The target was a carboxypeptidase regulatory-like domain-containing protein from Flavobacteriaceae: MKKLLVLFFVAICFACSGDDDTGTEEPVPCTEEFVYGLSVQVRDAATGAIISGGVTVVAQDGTYTETLDFMFDTHVGAGERPGVYTLTASKEGFVTKMAGPVTVELTEDMCHVITESVTIKLEAN

The starting design was a 77-residue minibinder: QPIFDFPPGASEEFREYLRAFLRLYLRTGDLEEALRRVAAAYPDEEYYQIIANFFRKHPEYAERPRVRERIREFLQQ

Predicted starting complex, target first:
């Protein structure tokens, strides 16, 4: 006579993992958003304030070169483009500053880039 | 989530400008015509430059069928 409570561990059968599925399934559709890989704020090093005018930010990845676009308070670019970027921020009357390398990677599903946020502080001459 | 709200917190005024541009763009099928018309109707240099820079740099993006469908949905809001 056994008075043992049989703990019914339904062993979650891992035998279902690792099968070579015939690739039946739905490709997961990418979302339609446009994602920037680089988001760069340029600030005055003395005041901490955003510099909203006259700043040029250039991103380089080997032979690829892009001038970032200023949107409200941020320079953006590398749209849906992974890479390893060096950034150069310049403004008349300020010391040119470099930043990076900044690595922009794809999301795990490879649909978009992961945005890298960078702050560059410029010092007046 | 609007597909054209690139910076967080783009204002409602910017979204209205963007809708006006997108209606003109879908109607004309011509980026530069739509840009000219929206600039004539809405004198905002900052909003103009944001939209012009994006669509000139990425002309093929807005031509994707699923993106155009999302644009029509955005315009219905």
């Amino acid at each position: 006579m056994k008075k043992l409570l049989v703990l019914f561990f339904v062993a979650i059968c891992f035998a279902c993992s690792g099968d070579d599925d015939t690739g039946t399934e739905e490709p997961v559709p990418c979302t339609e958003e446009f994602v920037y890989g680089l988001s760069v704020q340029v600030r005055d090093a003395a005041t901490g304030a955003i510099i909203s005018g006259g700043v040029t930010v250039v991103a380089q990845d080997g032979t690829y070169t892009e001038t970032l676009d200023f949107m409200f308070d941020t320079h953006v670019g590398a749209g849906e483009r992974p890479g390893v970027y060096t950034l150069t921020a310049s403004k008349e009357g300020f010391v040119t500053k470099m930043a990076g390398p900044v690595t922009v990677e794809l999301t795990e599903d490879m649909c978009h880039v992961i945005t890298e946020s960078v702050t560059i502080k410029l010092e007046a001459n | 989530q609007p597909i054209f709200d690139f910076p967080p917190g783009a204002s409602e005024e910017f979204r209205e400008y963007l809708r006006a541009f997108l209606r003109l763009y879908l109607r004309t099928g011509d980026l530069e015509e739509a840009l000219r018309r929206v600039a004539a109707a809405y004198p905002d240099e900052e909003y103009y430059q944001i939209i012009a820079n994006f669509f000139r740099k990425h002309p093929e993006y807005a031509e994707r069928p699923r993106v155009r469908e999302r644009i029509r949905e955005f315009l219905q809001q």

The site on the target combined strand residues, among them Glu66, Thr67, Asp69 and Met71, with loop residues including Glu32, Glu33, Phe34, Tyr36 and Phe72. It offered exposed hydrophobic side chains alongside acidic ones. Every structure and binding effect here was computed; none was measured in a laboratory. Each trial mutated the best design so far, the incumbent, and was compared with it.

The first trial was I3R+P7E+K57R, and the binder was predicted to bind far more loosely. Its Pro7, in a loop, had rested against the target's Met71 and Phe72, while Ile3 grazed target Glu32. Its Lys57, in helix 3, had formed salt bridges with target Glu66 and Asp69 and a hydrogen bond to the Thr67 backbone. Arginine preserved that charge but perhaps not the fit. The variant could not be placed reliably, so its new contacts were unknown.

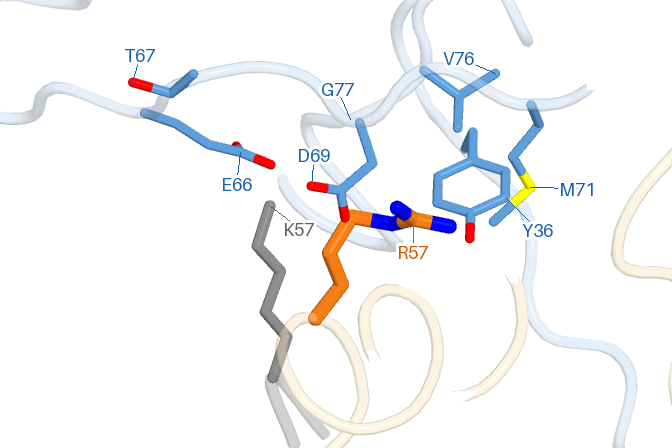
K57R is overlaid on the earlier pose near target Glu66, Thr67 and Asp69, with the old side chain gray, the new one orange and target residues blue. These views use one predicted model apiece and draw its polar contacts as dashes; the text goes by what most predictions agree on, which may be fewer bonds.

According to the prediction, F54Y+Y61H bound far worse than the incumbent. Both original binder rings had leaned on the target's Phe34, and Tyr61 also hydrogen-bonded to the backbone of target Glu32. No dependable complex emerged. An added hydroxyl at 54 and a shorter, more polar ring at 61 may have spoiled that cluster.

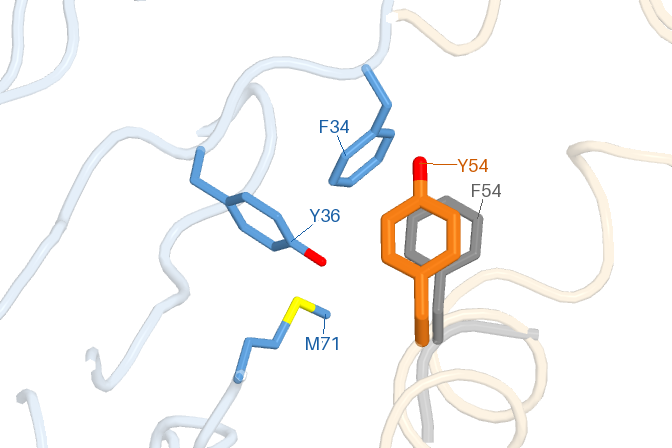
F54Y is overlaid on the earlier pose beside target Phe34, Tyr36 and Met71.

With the incumbent as the baseline, I3R+P7T sharply lowered predicted affinity, leaving the binding geometry uncertain. This variant kept the binder's Lys57, so changes in the N-terminal loop were enough for a large loss. The share owed to each remained open.

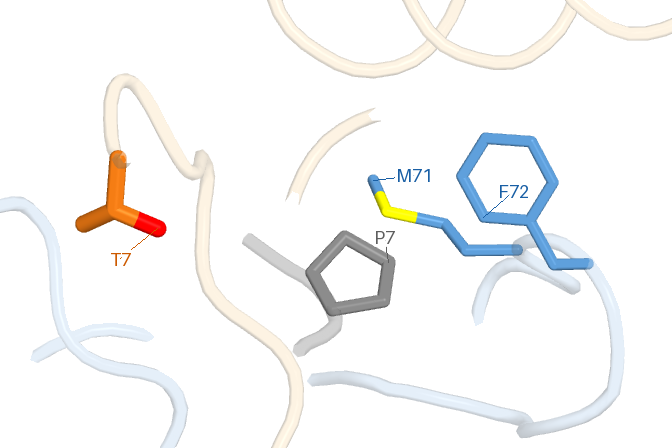
P7T is overlaid on the earlier pose beside target Met71 and Phe72.

With F6H+A10I+I50R, the binder was expected to hold far more loosely, and it found no convincing placement. Its Phe6 had touched the target's Tyr36 and Met71, Ala10 had brushed Phe72, and Ile50 in helix 3 had covered Met71 and Phe72. Histidine and arginine probably made poor partners for this greasy patch.

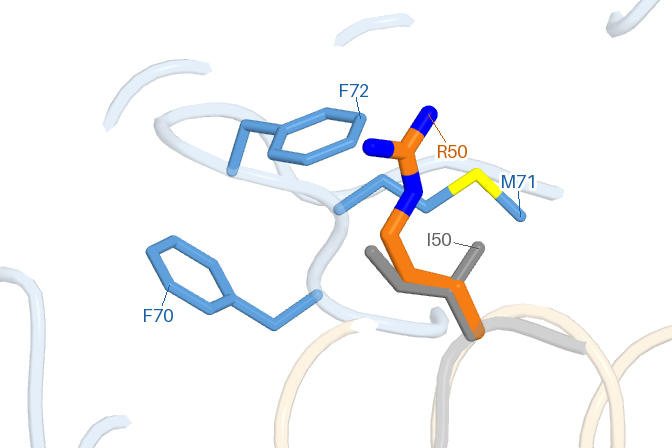
I50R is overlaid on the earlier pose near target Phe70, Met71 and Phe72.

D5I+P7Q was predicted to bind better and became the incumbent. The binder's Gln7 kept proline's contacts with target Met71 and Phe72, and position 5 made no lasting contact before or after. The gains lay nearby: binder Pro2 and Phe4 formed backbone hydrogen bonds with target Tyr36 and Phe34, respectively, and Pro2 also met target Thr115. Removing a rigid proline or adding a strand-favoring isoleucine may have helped the loop lie along the target.

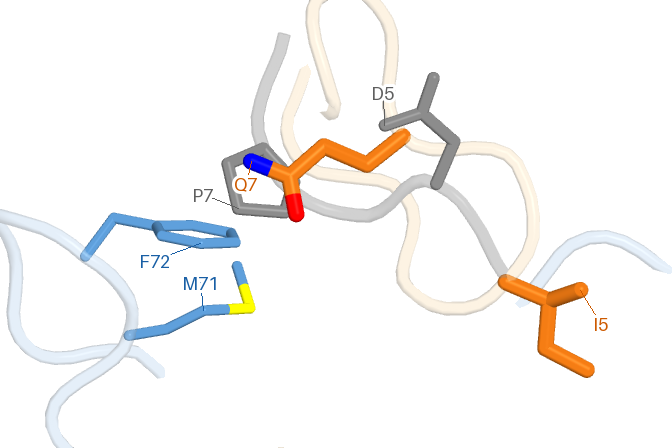
P7Q and D5I are shown near target Met71 and Phe72, with the old binder overlaid on the new pose.

Against that new baseline, Q7V+E46D+H58F greatly lowered computed affinity. The binder's Val7 kept target Met71 but lost Phe72, and shortening Glu46 to aspartate removed another contact with Phe72. Binder Phe58 met target Phe34 as histidine had, while binder Arg66 lost touch with target Pro29. Uncovering Phe72 was a plausible cause.

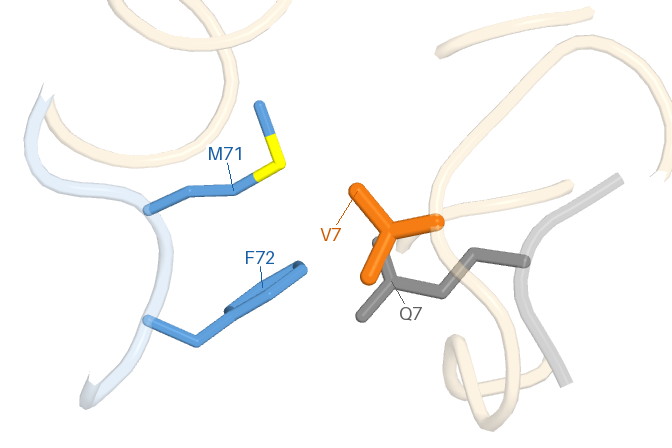
Q7V is shown beside target Met71 and Phe72.

V67K+R70H made the modelled binding far looser, with no trustworthy pose. In the binder's helix 5, Val67 and Arg70 had both lain against target Glu32, and Arg70 had formed a salt bridge with it. Histidine, shorter and mostly neutral, probably could not replace that bridge, and adding lysine did not rescue the variant.

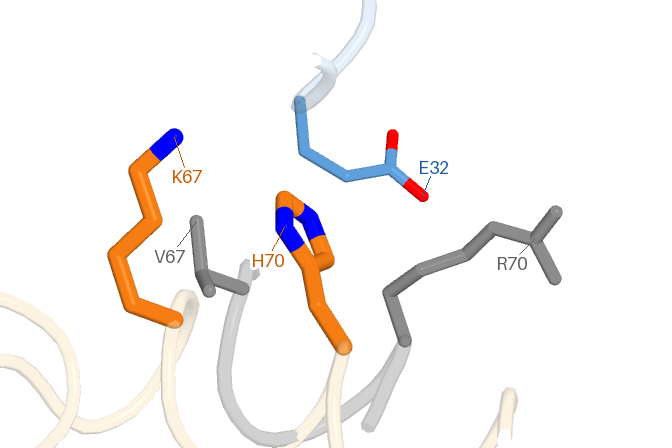
R70H and V67K are overlaid on the earlier pose near target Glu32.

In the prediction, L22F+V38L bound about as well as the incumbent, which stayed. These binder positions, in helices 1 and 2, had no persistent contact with the target in either form. The larger hydrophobic side chains were apparently tolerated.

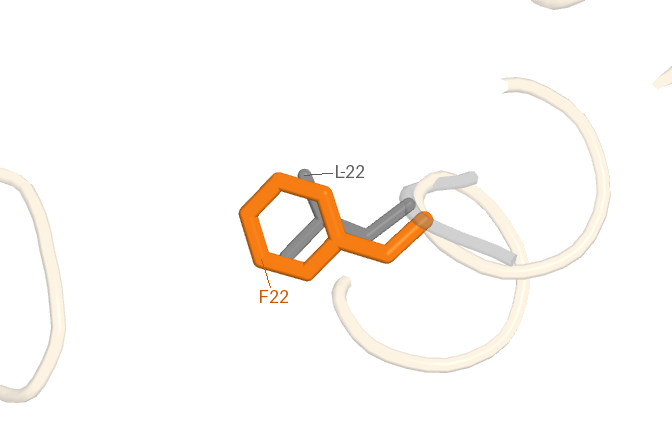
L22F is shown with no target residue close enough to draw.

I3L+V38L+P59R raised predicted affinity and was carried forward. The binder's Ile3 had touched target Glu33, but none of the three new side chains steadily touched the target. Instead the pose shifted. Binder Phe4 gained contact with target Glu33, Phe6 with Met71, and Ala10 with Phe72, while binder Pro2 let go of target Tyr36 and Thr115. The benefit seemed indirect, and no single mutation could be credited.

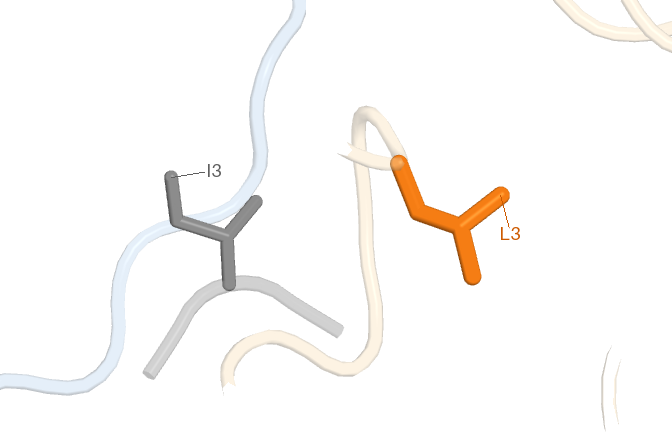
I3L is shown with the old binder overlaid on the new pose and no target residue close enough to draw.

With F54V+R66H, the binder was predicted to bind far more loosely, and its position became uncertain. Its Phe54 had met target Phe34, and its Arg66 had lain along target Glu32 and formed a salt bridge with it. The smaller replacements probably weakened an aromatic contact and a charge pair together.

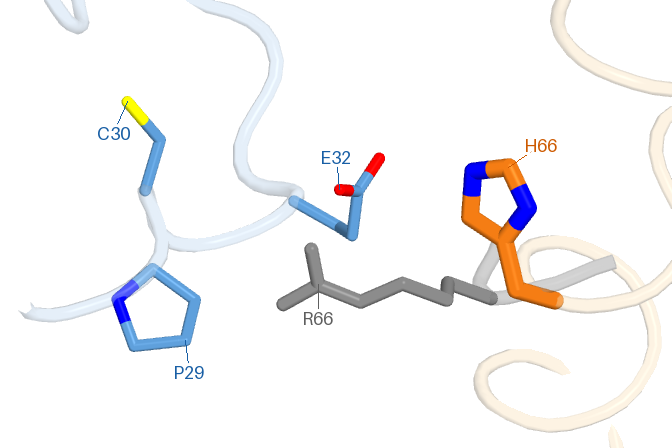
R66H is overlaid on the earlier pose near target Pro29, Cys30 and Glu32.

According to the prediction, A10E+R66E bound far worse, again without a reliable complex. The binder's small Ala10 had sat against target Phe72, an unpromising neighbor for a carboxylate. Reversing the charge at binder position 66 likely turned attraction to target Glu32 into repulsion.

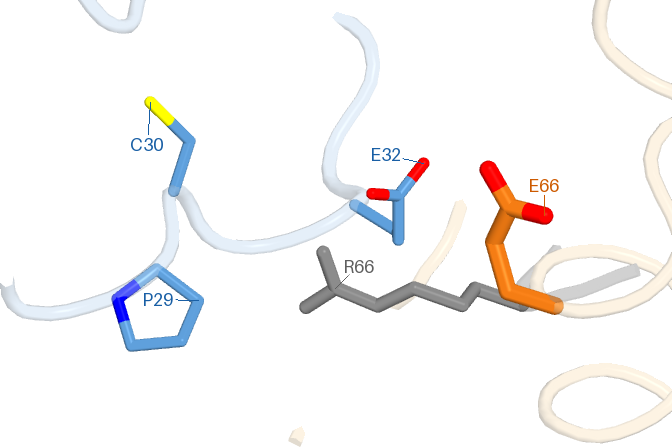
R66E is overlaid on the earlier pose near target Pro29, Cys30 and Glu32.

Q7M+P8W+H58V cut predicted affinity steeply and left no credible pose. The binder's Gln7 had by now only skimmed target Tyr36 and Met71, and Pro8 had skimmed Met71 and Phe72, whereas His58 had rested on target Phe34. Tryptophan may have crowded the loop, or valine may have left Phe34 less covered.

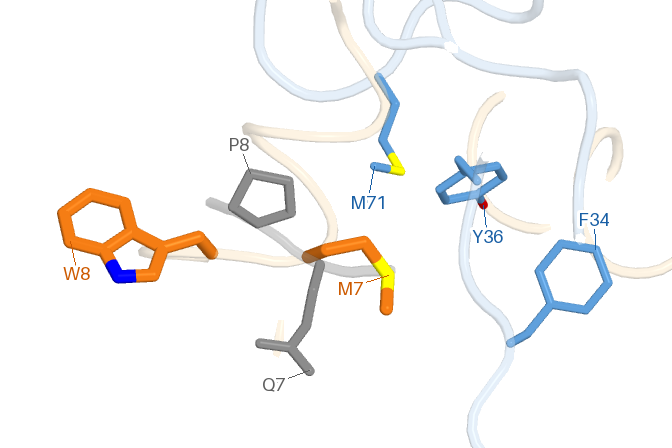
P8W and Q7M are overlaid on the earlier pose near target Phe34, Tyr36 and Met71.

The F4M+E46H+Y61M binder was expected to bind far more loosely and could not be positioned with confidence. Its Phe4 had touched target Glu33 and paired with the Phe34 backbone, while Glu46 only grazed target Phe72. Methionine could in principle keep the backbone bond at 4, but it lacked the hydroxyl that binder Tyr61 could offer to the backbone of target Glu32.

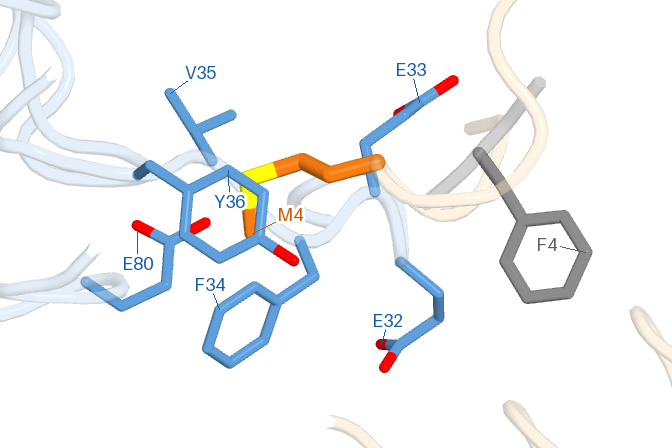
F4M is overlaid on the earlier pose near target Glu32, Glu33, Phe34 and Tyr36.

F14V+K57R+R70Y was predicted to bind far worse, with its placement unresolved. The binder's Phe14, in helix 1, had met target Phe72, and Arg70 had by now bridged to target Glu33. These changes removed a ring and a charge while also altering Lys57's partnership with the acidic strand. As before, K57R could not be judged alone.

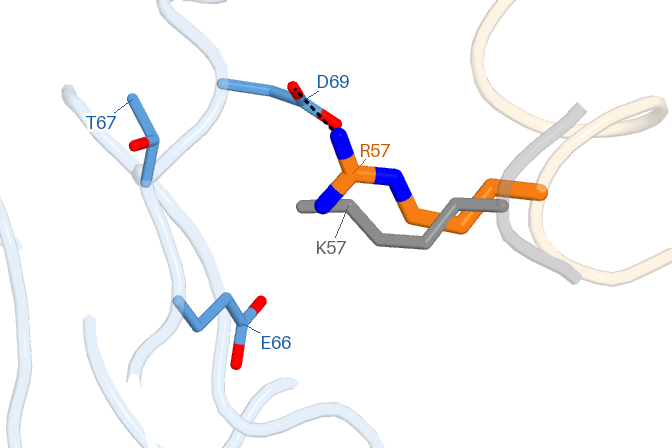
K57R is shown near target Glu66, Thr67 and Asp69.

Relative to the incumbent, N53H+R66H+R70Y greatly lowered computed affinity. The binder's His53 kept asparagine's contact with target Asp69 and added a hydrogen bond. His66 still touched target Glu32, and Tyr70 touched Glu32 and Glu33, but both salt bridges vanished. Binder Phe4 also lost its hold on target Glu33 and Phe34, and Lys57 lost its bond to the target's Thr67 backbone. Mere contact apparently could not substitute for charge.

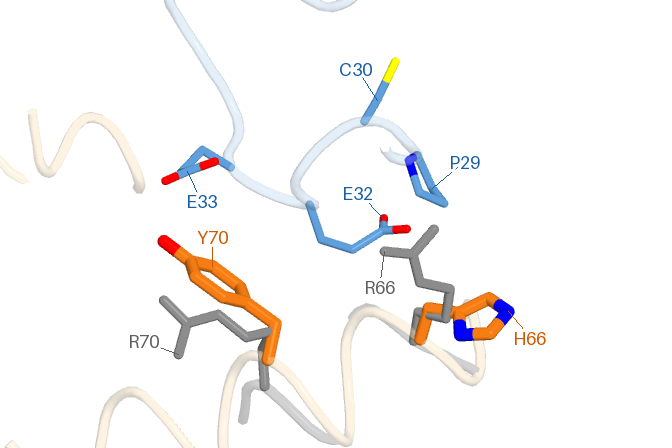
R66H and R70Y are shown near target Pro29, Cys30, Glu32 and Glu33.

With I50E+N53K, modelled binding became far looser and no pose was dependable. Lysine at binder position 53 might have suited the neighboring target Asp69. Glutamate at 50, however, put a charge where isoleucine had covered target Met71 and Phe72, a likely liability shared with the earlier arginine.

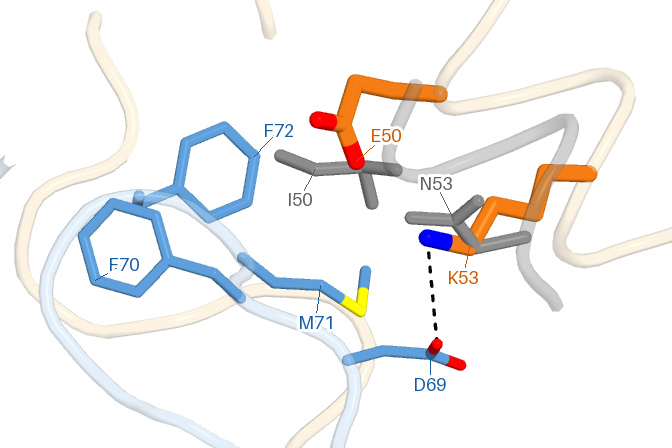
I50E and N53K are shown near target Asp69, Phe70, Met71 and Phe72.

In the prediction, F14Y+F54L bound far worse, and its new contacts could not be established. The binder's two phenylalanines had met target Phe72 and Phe34, respectively. Tyrosine, valine and leucine at 54 had now all accompanied large losses, suggesting a need for phenylalanine's shape and nonpolar edge, though none was tested alone.

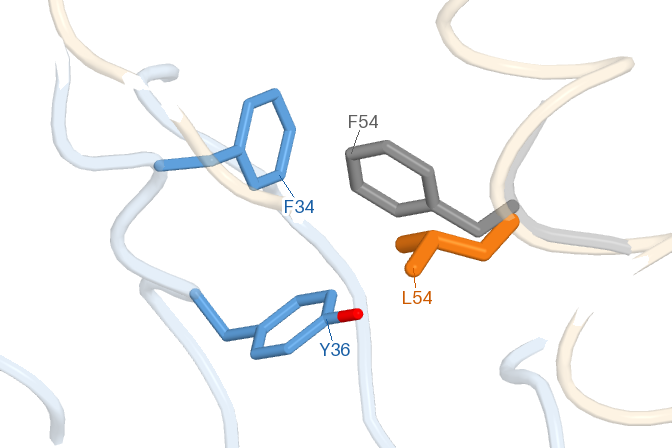
F54L is overlaid on the earlier pose near target Phe34 and Tyr36.

Q7F+L26R+N53R sharply lowered predicted affinity. The binder's Phe7 made firmer contact with target Met71, position 26 stayed clear of the target, and Arg53 touched target Asp69 without gaining a salt bridge. Meanwhile binder Phe6 lost Met71 and Phe4 lost target Glu33. The new ring may have displaced its neighbor.

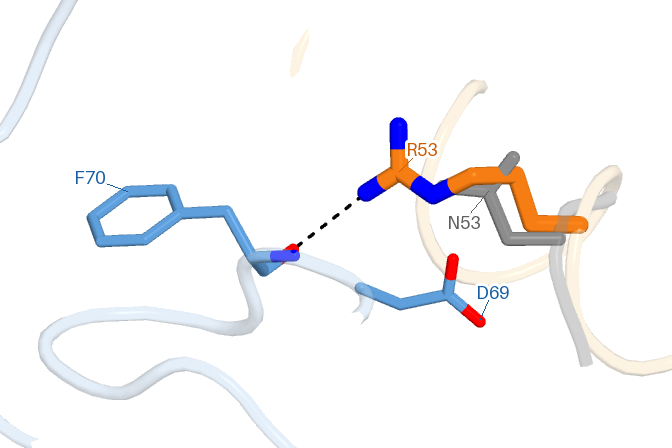
N53R is shown beside target Asp69 and Phe70.

With F6I+R70T, the binder was expected to bind far more loosely. Its Phe6 had reached target Met71 and its Arg70 had bridged to target Glu33; neither shorter replacement held a steady contact. Binder Gln7 settled against Met71, which apparently did not compensate.

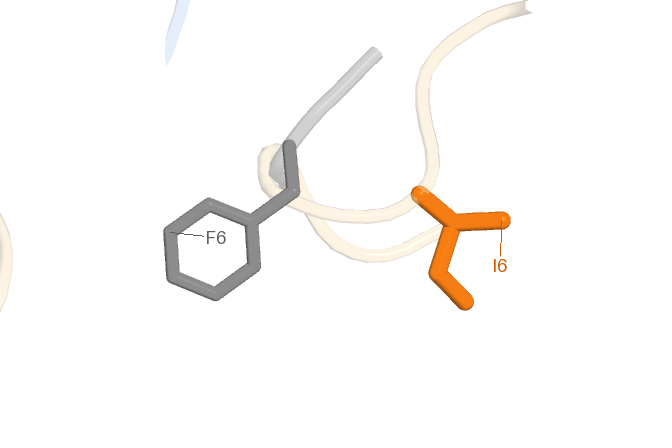
F6I is shown with the old binder overlaid on the new pose and no target residue close enough to draw.

The best design overall carried I3L+D5I+P7Q+V38L+P59R. It was predicted to bind far better than the starting design, with a confidently modelled interface: QPLFIFQPGASEEFREYLRAFLRLYLRTGDLEEALRRLAAAYPDEEYYQIIANFFRKHREYAERPRVRERIREFLQQ

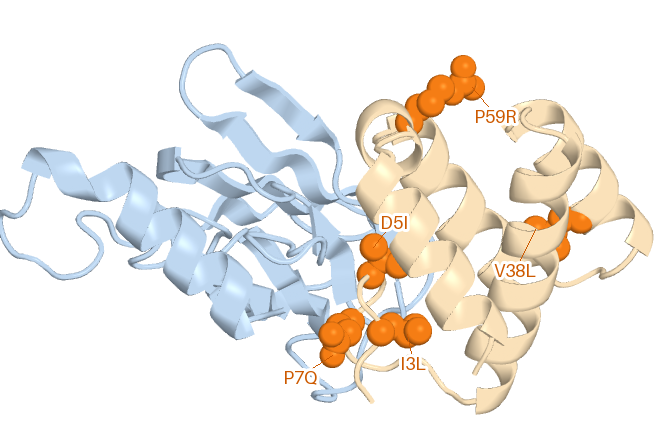
The final complex is shown with the target pale blue, the binder pale orange and side chains that differ from the start as orange spheres.

So what did this target want? With the caveat that mutations always came in groups, the predictions favored nonpolar cover for its Met71 and Phe72, supplied by the binder's Phe6, small Ala10, Phe14 and Ile50. Around target Phe34 they favored rings at binder positions 54, 58 and 61, with Tyr61 also bonding to the backbone of target Glu32, and a backbone hydrogen bond from binder Phe4 to Phe34.

For the target's acids, the predictions favored long, positive side chains. Binder Lys57 served target Glu66 and Asp69, with the neutral binder Asn53 alongside. Binder Arg64 and Arg66 paired with target Glu32, against which binder Val67 also rested, and binder Arg70 paired with target Glu33.

The predictions argued against placing charges on the hydrophobic patch, shrinking the aromatic contacts, or giving up the salt bridges. The improvements they favored left those anchors intact and appeared to come from reseating the binder's N-terminal loop.